Fitting a nanobody to a greasy groove beside a charged helix

A binding site that is both greasy and charged asks two things of a binder at once. On this target, the aromatic and aliphatic residues W44, I57, F58, Y59, F97, V98, Y122 and Y126 offer a hydrophobic surface that a binder can cover with side chains of its own. Next to them, the helical segments from K124 to D139 mix hydrophobic F132 and I136 with acidic E125, D128, D137 and D139 and basic K124 and K135. A binder must bury nonpolar groups against the first region and place polar or charged groups carefully against the second.

The target is a SET domain-containing protein from Chitinophagales, and the binder is a nanobody of 122 residues. Both are numbered sequentially along the chain, so the nanobody numbers do not follow an antibody scheme. The structures and binding effects described here are all computed, and however plausible they look, none has been measured.

Target sequence: MELLENQLTVKISTLPNAGKGLFTKKAIIKGDKIVEYTGKITTWKEVEHTEGTNPYIFYVNKNHVIDASKDESSIAKYANDARGLTRITGLVNNTEFVEEGTRVFLIATKDIPKGGEIFVGYGKEYWDTVKFNMKIDKDAAAKKAAGTKKKKKKAKK

Starting nanobody sequence: QVQLVESGGGLVQAGGSLRLSCAASGSISSFFLIGWYRQAPGKQRELVAVIRNNGNTAYADSVEGRSTISSDNAKNTVYLQLSSLKPEDTAVYYCNAKLSPFLLSLGGGQYWGQGTQVTVSS

This is the structural model for those sequences.
């Protein structure tokens, strides 16, 4: 089945500091099935996940994990979330992830003009995890800095 | 299949304390983040506290200084100690466990408990 992959291109995202983004060369109509989230099919047990170094994992179930990290033909991984940590007035998500069995697709939720960037929501749970990790790291750094000040005060006495 | 079961909720007077427990049916050491969330009537579910698999923690501003999250890997249990309780702490408290920090999914990769009610009277 042909998707719209031949009209897509990867270039620097319009979101600041988001790296690469996914764009369309031709208009896309609401409801269009755009591209599949492809990668190495593996299991949760086999994929490295505990250090948080691979941002290109789509979890379908414990026996079907899509790892796009080293698959250069996988372009769906470059679709950014317009409603993540950085938000720009006028930029909104225009697709969603849809599971069909164990396969995952981007489907247009609104029309996307020629030259437009493709944005997809990653979900509240994804961004909550990112934010909580950032808060943990910030709080750990603050505790380390406070401990240094106590040692400095103790040494002056 | 991991199941999370919360306990320790109930009715408590303002200024009191509660210890909530989240017992897992499997090993909690396999999760990246375990946390406590709460939802008051008519409000969105919000973070209370999280613990990472390396032991580091974070707290919502509303409970900072009066809450402690901890884990006991041998008992597969995560605890939330709340003190100096206020009427605004009244909510259903939920335990959540997440498999990974950067995981796209449509509902997989995390587990929720059914919740335990905390009611703080004046």
């Amino acid at each position: 089945m042909e998707l719209l992959e031949n009209q897509l291109t990867v270039k620097i995202s319009t979101l600041p500091n988001a790296g690469k983004g996914l764009f369309t060369k031709k208009a896309i109509i609401k409801g269009d099935k755009i591209v599949e989230y492809t990668g190495k099919i593996t299991t949760w047990k086999e994929v490295e996940h505990t250090e948080g170094t691979n941002p290109y994992i789509f979890y379908v179930n414990k026996n079907h994990v899509i790892d796009a990290s080293k698959d250069e033909s996988s372009i769906a991984k470059y679709a950014n979330d317009a409603r993540g940590l950085t938000r720009i007035t006028g930029l909104v998500n225009n697709t969603e992830f849809v599971e069909e069995g164990t396969r995952v697709f981007l489907i247009a939720t609104k029309d996307i003009p020629k030259g437009g960037e493709i944005f997809v929501g990653y979900g509240k749970e994804y961004w909550d995890t990112v934010k909580f990790n950032m808060k943990i790291d910030k709080d750990a750094a603050a505790k380390k800095a406070a401990g240094t000040k106590k040692k400095k005060k103790k040494a002056k006495k | 299949q991991v199941q999370l079961v919360e306990s320790g909720g109930g009715l408590v007077q303002a200024g009191g304390s509660l210890r909530l427990s989240c017992a897992a049916s499997g090993s909690i050491s396999s999760f990246f983040l375990i946390g406590w969330y709460r939802q008051a009537p008519g409000k969105q579910r919000e973070l209370v506290a999280v613990i990472r698999n390396n032991g580091n923690t974070a707290y919502a501003d509303s409970v900072e200084g009066r809450s402690t999250i901890s884990s006991d890997n041998a008992k597969n249990t995560v605890y939330l100690q709340l003190s100096s309780l206020k009427p605004e702490d009244t909510a259903v408290y939920y335990c959540n466990a997440k498999l990974s920090p950067f995981l796209l999914s449509l509902g997989g990769g995390q587990y929720w408990g059914q919740g335990t009610q905390v009611t703080v009277s004046s």

In the starting model, the nanobody's CDR3 covers the greasy region, with L99, L103, L104 and L106 among its main contacts. CDR2 lies along the charged helix, where R52 pairs with the target's D137. This is the first parent sequence, and each round changes the best sequence so far.

The first round tests L104I, in the middle of CDR3. The mutation is predicted to be very harmful, so the parent sequence stays as it is. In the parent, L104 touches the target's Y37, F58, F97, Y122 and Y126, while its backbone hydrogen-bonds with the backbones of I57 and Y59. Isoleucine keeps the backbone bonds and most of the side-chain contacts but loses Y37. The two side chains are equally greasy and equal in size, so the likely difference is shape: isoleucine branches closer to the backbone and may fill this pocket less well.

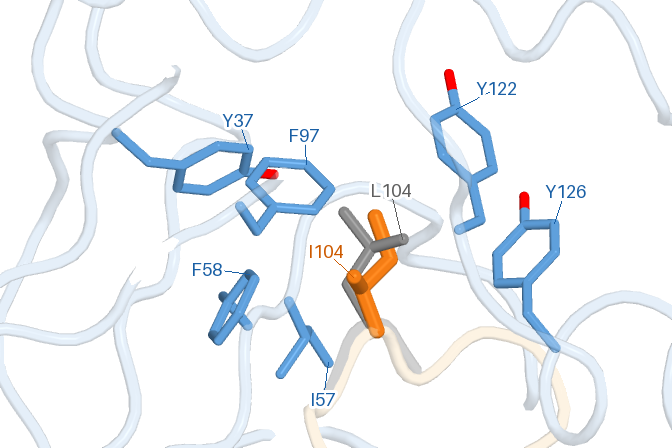
Close-up of L104I, with the old side chain in gray, the new one in orange and the target's Y37, I57, F58, F97, Y122 and Y126 in blue. Here and below, any dashes link polar atoms that lie close in one sampled model; the text counts only contacts that most of the models share.

The second round combines S100R and G108L, both in CDR3. Together they are predicted to be very harmful, and neither is kept. In the parent, S100 rests against the target's W44, and G108 has only slight contact with Y59. The model gives no reliable placement for either new side chain, so there are no new contacts to compare. Both replacements are much larger than the originals, and crowding is a possible cause, but the pair cannot be separated.

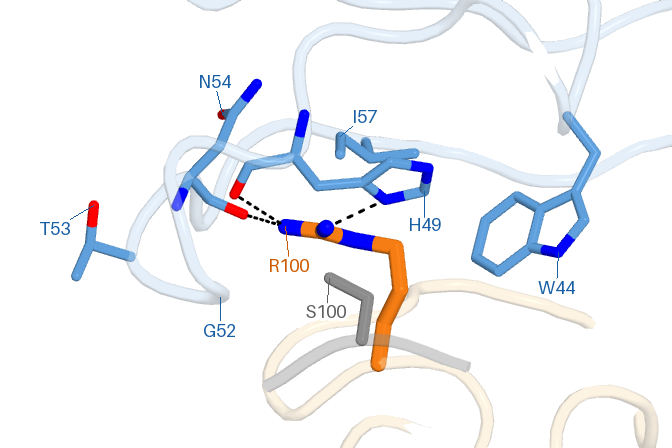
Close-up of S100R, with the target's W44, H49, G52, T53, N54 and I57.

The third round makes N53W, in CDR2. This mutation is predicted to be helpful, and W53 joins the parent sequence. The contacts do not explain why. Neither the asparagine nor the tryptophan keeps a steady contact with the target, and the changes elsewhere are small: the nanobody's S105 now touches the target's Y59, while N56 loses I136. The gain is best taken as a prediction without a visible mechanism.

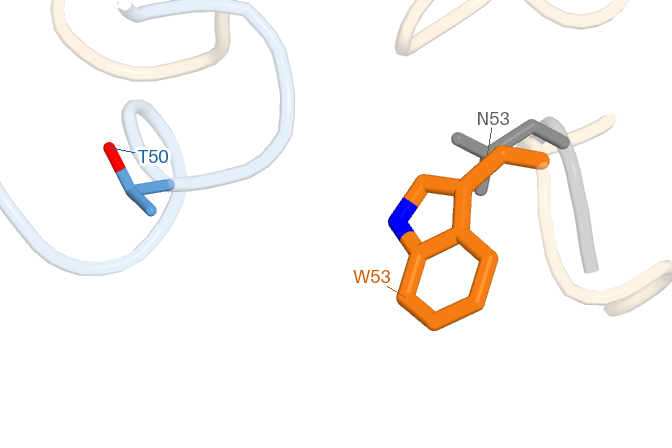
Close-up of N53W, with the target's T50.

The fourth round joins V50I in CDR2 with L99H and L104I in CDR3. The trio is predicted to be harmful and is set aside. I50 reaches the target's F132 as well as I136, which V50 already touched. H99 gains a hydrogen bond to W44 but gives up L99's contact with Y59, and I104 again loses Y37. Trading a greasy leucine for a more polar histidine may cost something against these aromatic rings, though the round cannot say how much each mutation contributes.

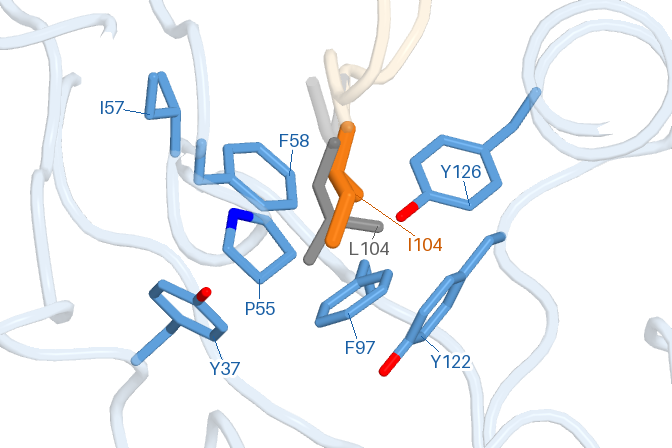
Close-up of L104I in the triple mutant, with the target's Y37, P55, I57, F58, F97, Y122 and Y126.

The fifth round pairs S30Q, in CDR1, with L104I. The combination is predicted to be harmful, and the parent sequence is unchanged. S30 has only slight contact with the target's W44 and E48, whereas Q30 makes a hydrogen bond to H49 through its own backbone. That new bond does not rescue the pair. I104 once more keeps its backbone bonds and loses Y37, which suggests that the shape of the side chain at 104 matters here too.

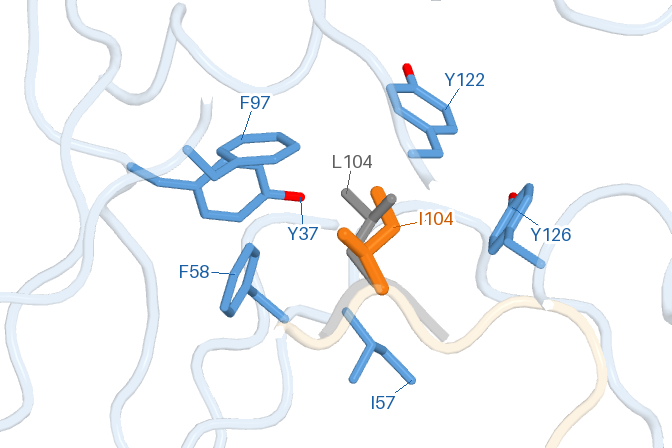
Close-up of L104I in the double mutant, with the target's Y37, I57, F58, F97, Y122 and Y126.

The sixth round changes three positions: F32Y in CDR1, Y59F in CDR2 and K98R in CDR3. Together they are predicted to be helpful, and all three enter the parent sequence. Y32 keeps F32's contact with the target's N133 and adds a hydrogen bond to it, which plausibly reflects the hydroxyl that tyrosine has and phenylalanine lacks. F59 loses the backbone hydrogen bond that Y59 made to K135. R98 still lies against E125 and gains a hydrogen bond to T129, but the salt bridge that K98 made with E125 is no longer seen. Because the three arrive together, none can claim the gain.

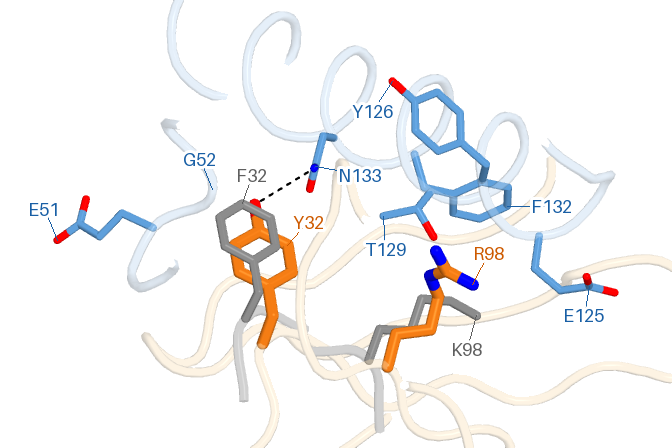
Close-up of F32Y and K98R, with the target's E51, G52, E125, Y126, T129, F132 and N133.

The seventh round makes S105I, in CDR3. Alone, this mutation is predicted to be harmful, and serine stays. S105 sits against the target's Y59, while I105 has only slight contact with F58 and Y59. The larger, greasier side chain therefore gains no firm hold on the target, and its extra bulk may simply be a poor fit at this position.

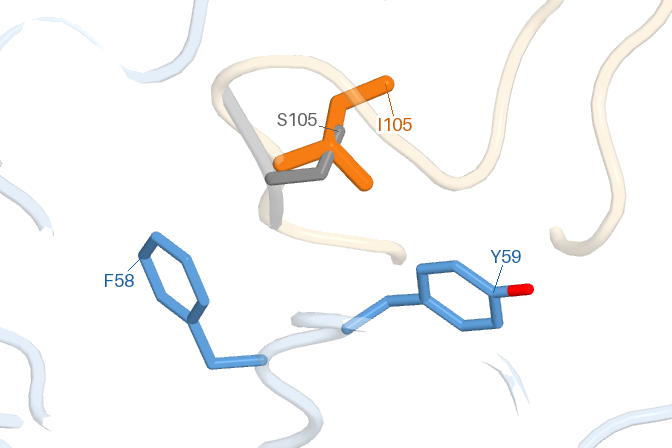
Close-up of S105I, with the target's F58 and Y59.

The eighth round makes R52M, in CDR2. The prediction is that this is very harmful, and arginine is retained. In the parent, R52 touches the target's I136, hydrogen-bonds to N133 and forms a salt bridge with D137. Methionine keeps only the contact with I136. The likely reason is charge: methionine has none, so it cannot answer the acidic D137.

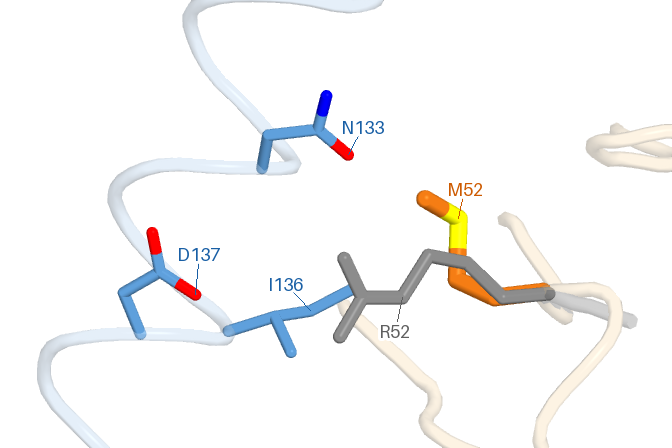
Close-up of R52M, with the target's N133, I136 and D137.

The ninth round combines T57S, in CDR2, with F102L, in CDR3. The pair is predicted to be helpful, and both mutations join the parent sequence. S57, like T57, makes only slight contact, now with the target's D139 as well as I136. F102 touches G52, P55, Y126 and V130; L102 keeps P55 and Y126, gains T53 and loses the other two. The smaller leucine may suit this edge of the site, but the contact list is no longer than before, and the round does not show which mutation matters.

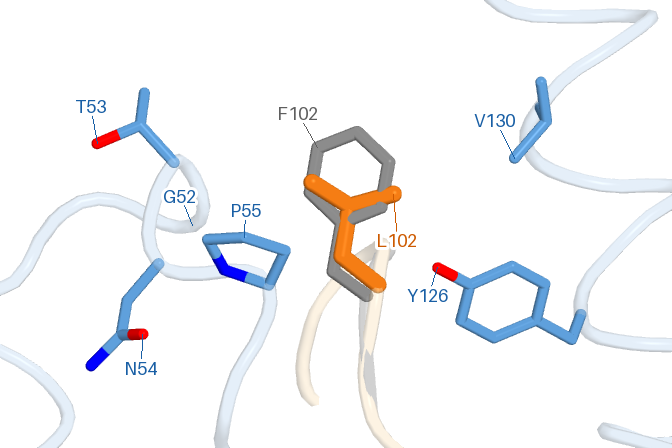
Close-up of F102L, with the target's G52, T53, N54, P55, Y126 and V130.

The tenth round joins Y32Q in CDR1 with L102F and S105I in CDR3. The trio is predicted to be very harmful, and the parent sequence stands. F102 regains G52 and V130 while keeping L102's contacts, so a longer contact list brings no benefit here. I105 has only slight contact with Y59. Q32 loses both its contact with N133 and its hydrogen bond there, and instead hydrogen-bonds to the backbone of G52. Losing the aromatic ring at 32 may contribute, but the three effects are mixed.

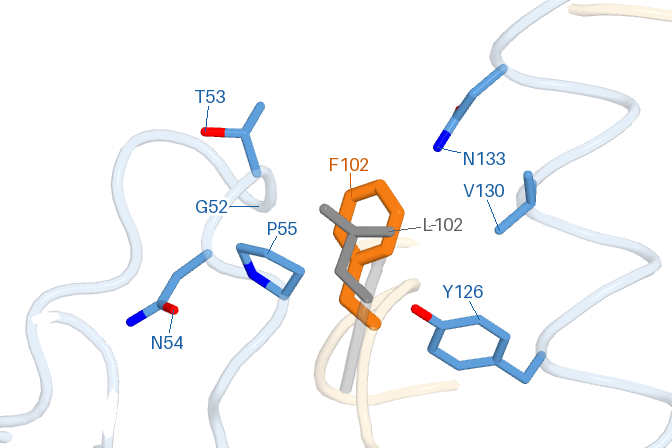
Close-up of L102F, with the target's G52, T53, N54, P55, Y126, V130 and N133.

The eleventh round pairs F59I, in CDR2, with L104V, in CDR3. Together they are predicted to be very harmful, and neither is adopted. I59 keeps the same slight contacts with the target's F132 and K135 that F59 had. V104 holds its backbone bonds to I57 and Y59 but loses Y37 and Y122. Valine is smaller than leucine, so it probably leaves part of the greasy pocket unfilled, although F59I cannot be ruled out as a contributor.

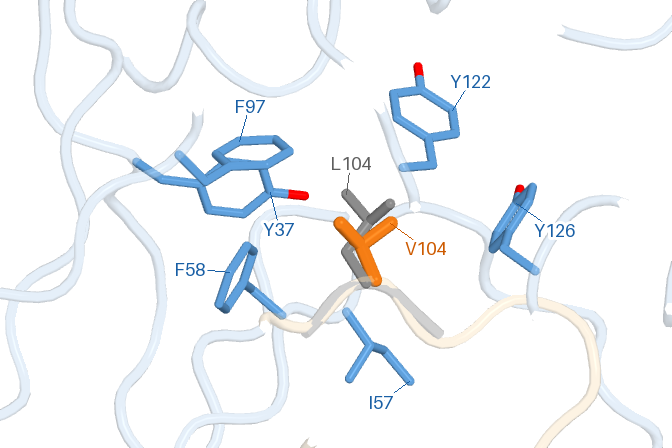
Close-up of L104V, with the target's Y37, I57, F58, F97, Y122 and Y126.

The twelfth round combines F59L, in CDR2, with S100H, in CDR3. The pair is predicted to be harmless, leaving binding about the same, and the parent sequence is not changed. L59 makes a backbone hydrogen bond to the target's K135. H100 keeps W44, adds H49, G52 and I57, and hydrogen-bonds to the backbone of H49. Against these gains, the nanobody's D61 loses its salt bridge with K135, and N56 loses I136. Gains and losses may roughly cancel.

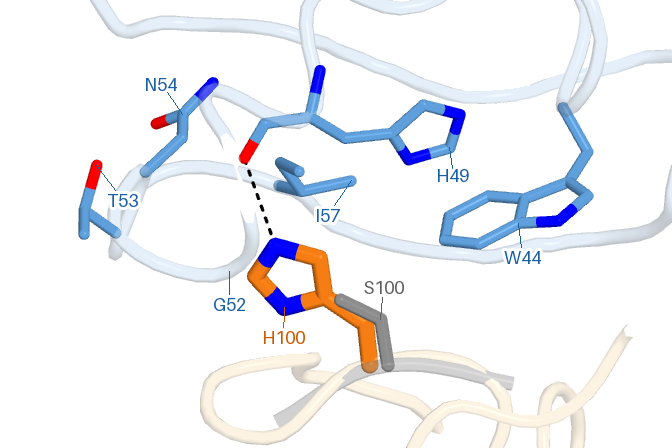
Close-up of S100H, with the target's W44, H49, G52, T53, N54 and I57.

The thirteenth round changes three CDR3 positions at once, with L102V, L103P and S105M. This set is predicted to be very harmful and is dropped. V102 touches only the target's G52, in place of T53, P55 and Y126. P103 loses W44, I57 and Y59, keeping just a backbone hydrogen bond to Y126. M105 does gain W44 and Y59, but nearby L104 loses Y37 and its backbone bond with I57. The loss of greasy contact at 102 and 103 is a likely cause, with no way to divide it between them.

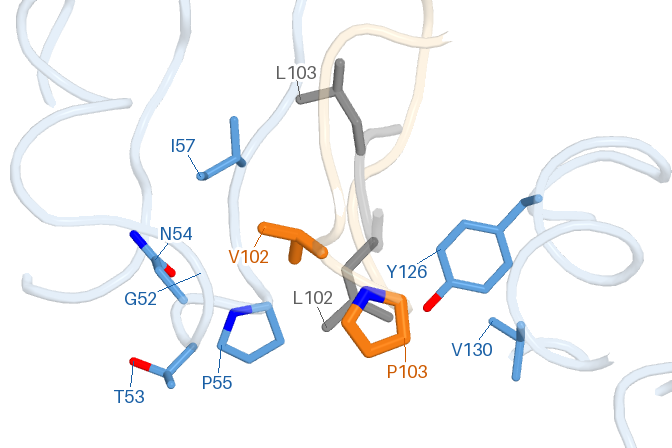
Close-up of L102V and L103P, with the target's G52, T53, N54, P55, I57, Y126 and V130.

The fourteenth round brings together V50G in CDR2 and L102Q and L103E in CDR3. The prediction is again very harmful, and the parent sequence holds. G50 has only slight contact with the target's F132, which V50 touches firmly. Q102 keeps P55 and Y126 and adds V130, while E103 keeps W44 and I57 but loses Y59. Placing a negative charge among greasy residues probably carries a cost, though the other two mutations may share the blame.

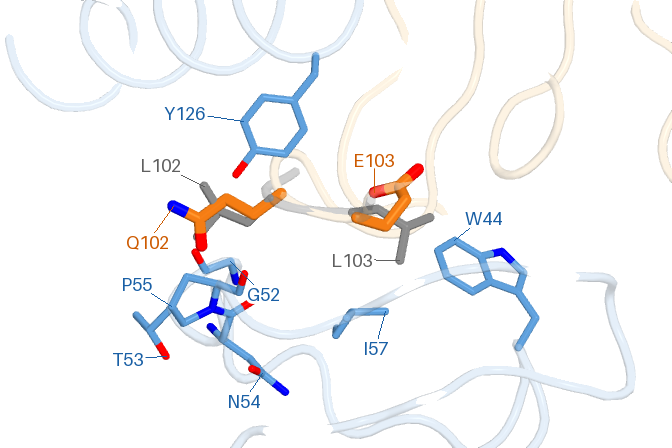
Close-up of L102Q and L103E, with the target's W44, G52, T53, N54, P55, I57 and Y126.

The fifteenth round alters CDR2 alone, with R52H, S57M and A58F. The three together are predicted to be very harmful, and none is kept. In the parent, R52 pairs with the target's D137 and touches I136, S57 makes slight contact with I136 and D139, and A58 lies against K135 and I136. The model places none of the new side chains reliably, so their contacts cannot be compared. Phenylalanine is far larger than alanine, and crowding against the helix is one possibility.

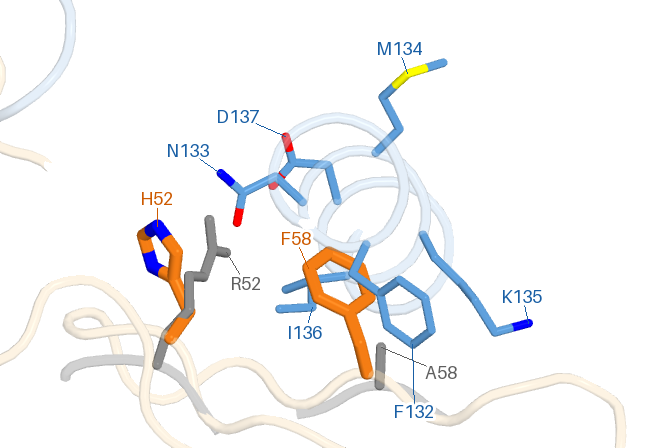
Close-up of R52H and A58F, with the variant laid onto the earlier design's pose and the target's F132, N133, M134, K135, I136 and D137.

The sixteenth round returns to L104I, now by itself in the current parent sequence. It is predicted to be harmful, and leucine remains. I104 keeps its backbone bonds to the target's I57 and Y59 and its contacts with F58, F97, Y122 and Y126, but again loses Y37. Nearby, L102 loses T53 and L103 loses I57, while S105 gains Y59. As before, the shape of the side chain is the likeliest difference.

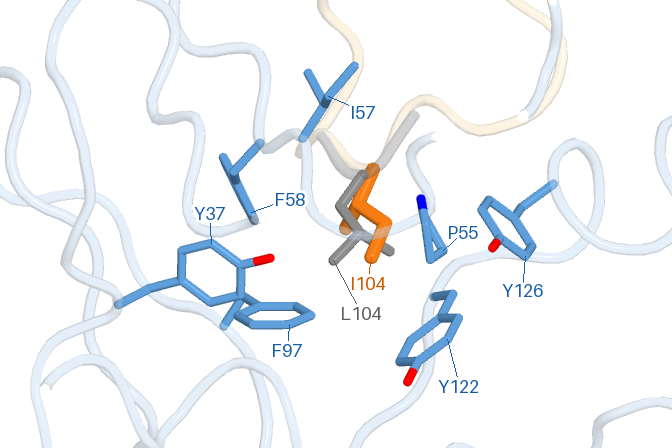
Close-up of L104I in the current parent, with the target's Y37, P55, I57, F58, F97, Y122 and Y126.

The overall best is therefore the parent sequence set in the ninth round. It carries F32Y, N53W, T57S, Y59F, K98R and F102L, and is predicted to bind far better than the starting nanobody.

Final nanobody sequence: QVQLVESGGGLVQAGGSLRLSCAASGSISSFYLIGWYRQAPGKQRELVAVIRWNGNSAFADSVEGRSTISSDNAKNTVYLQLSSLKPEDTAVYYCNARLSPLLLSLGGGQYWGQGTQVTVSS

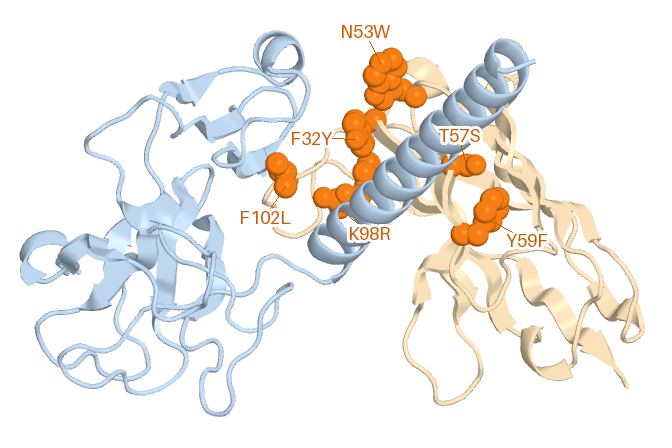
The whole final complex, with the target in pale blue, the nanobody in pale orange and the side chains that differ from the start as orange spheres.

What does this target want from a binder? In the greasy groove, the predictions favor leucine at 104 above all: isoleucine is harmful alone in two different parents, and valine fares badly alongside F59I. Leucine is also favored at 103, where proline and glutamate both appear in very harmful combinations. At 102 leucine looks better than phenylalanine, valine or glutamine, but every test there came with other mutations. Position 105 favors a small serine over isoleucine, and methionine did not help in company.

Along the charged helix, the predictions favor a positively charged arginine at 52 to meet the target's D137, and count against replacing it with methionine. Tyrosine at 32 and arginine at 98 suit polar contacts with N133 and T129, though their benefit was seen only as part of a set. Tryptophan at 53 is favored on its own, for reasons the contacts do not show. Position 100 seems to tolerate histidine, at least beside F59L.

The things to avoid are a reshaped or shortened side chain at 104, a charge or a proline at 103, and the loss of the positive charge at 52. A longer list of contacts is not a reliable guide by itself, since several variants gain contacts without any predicted gain in binding.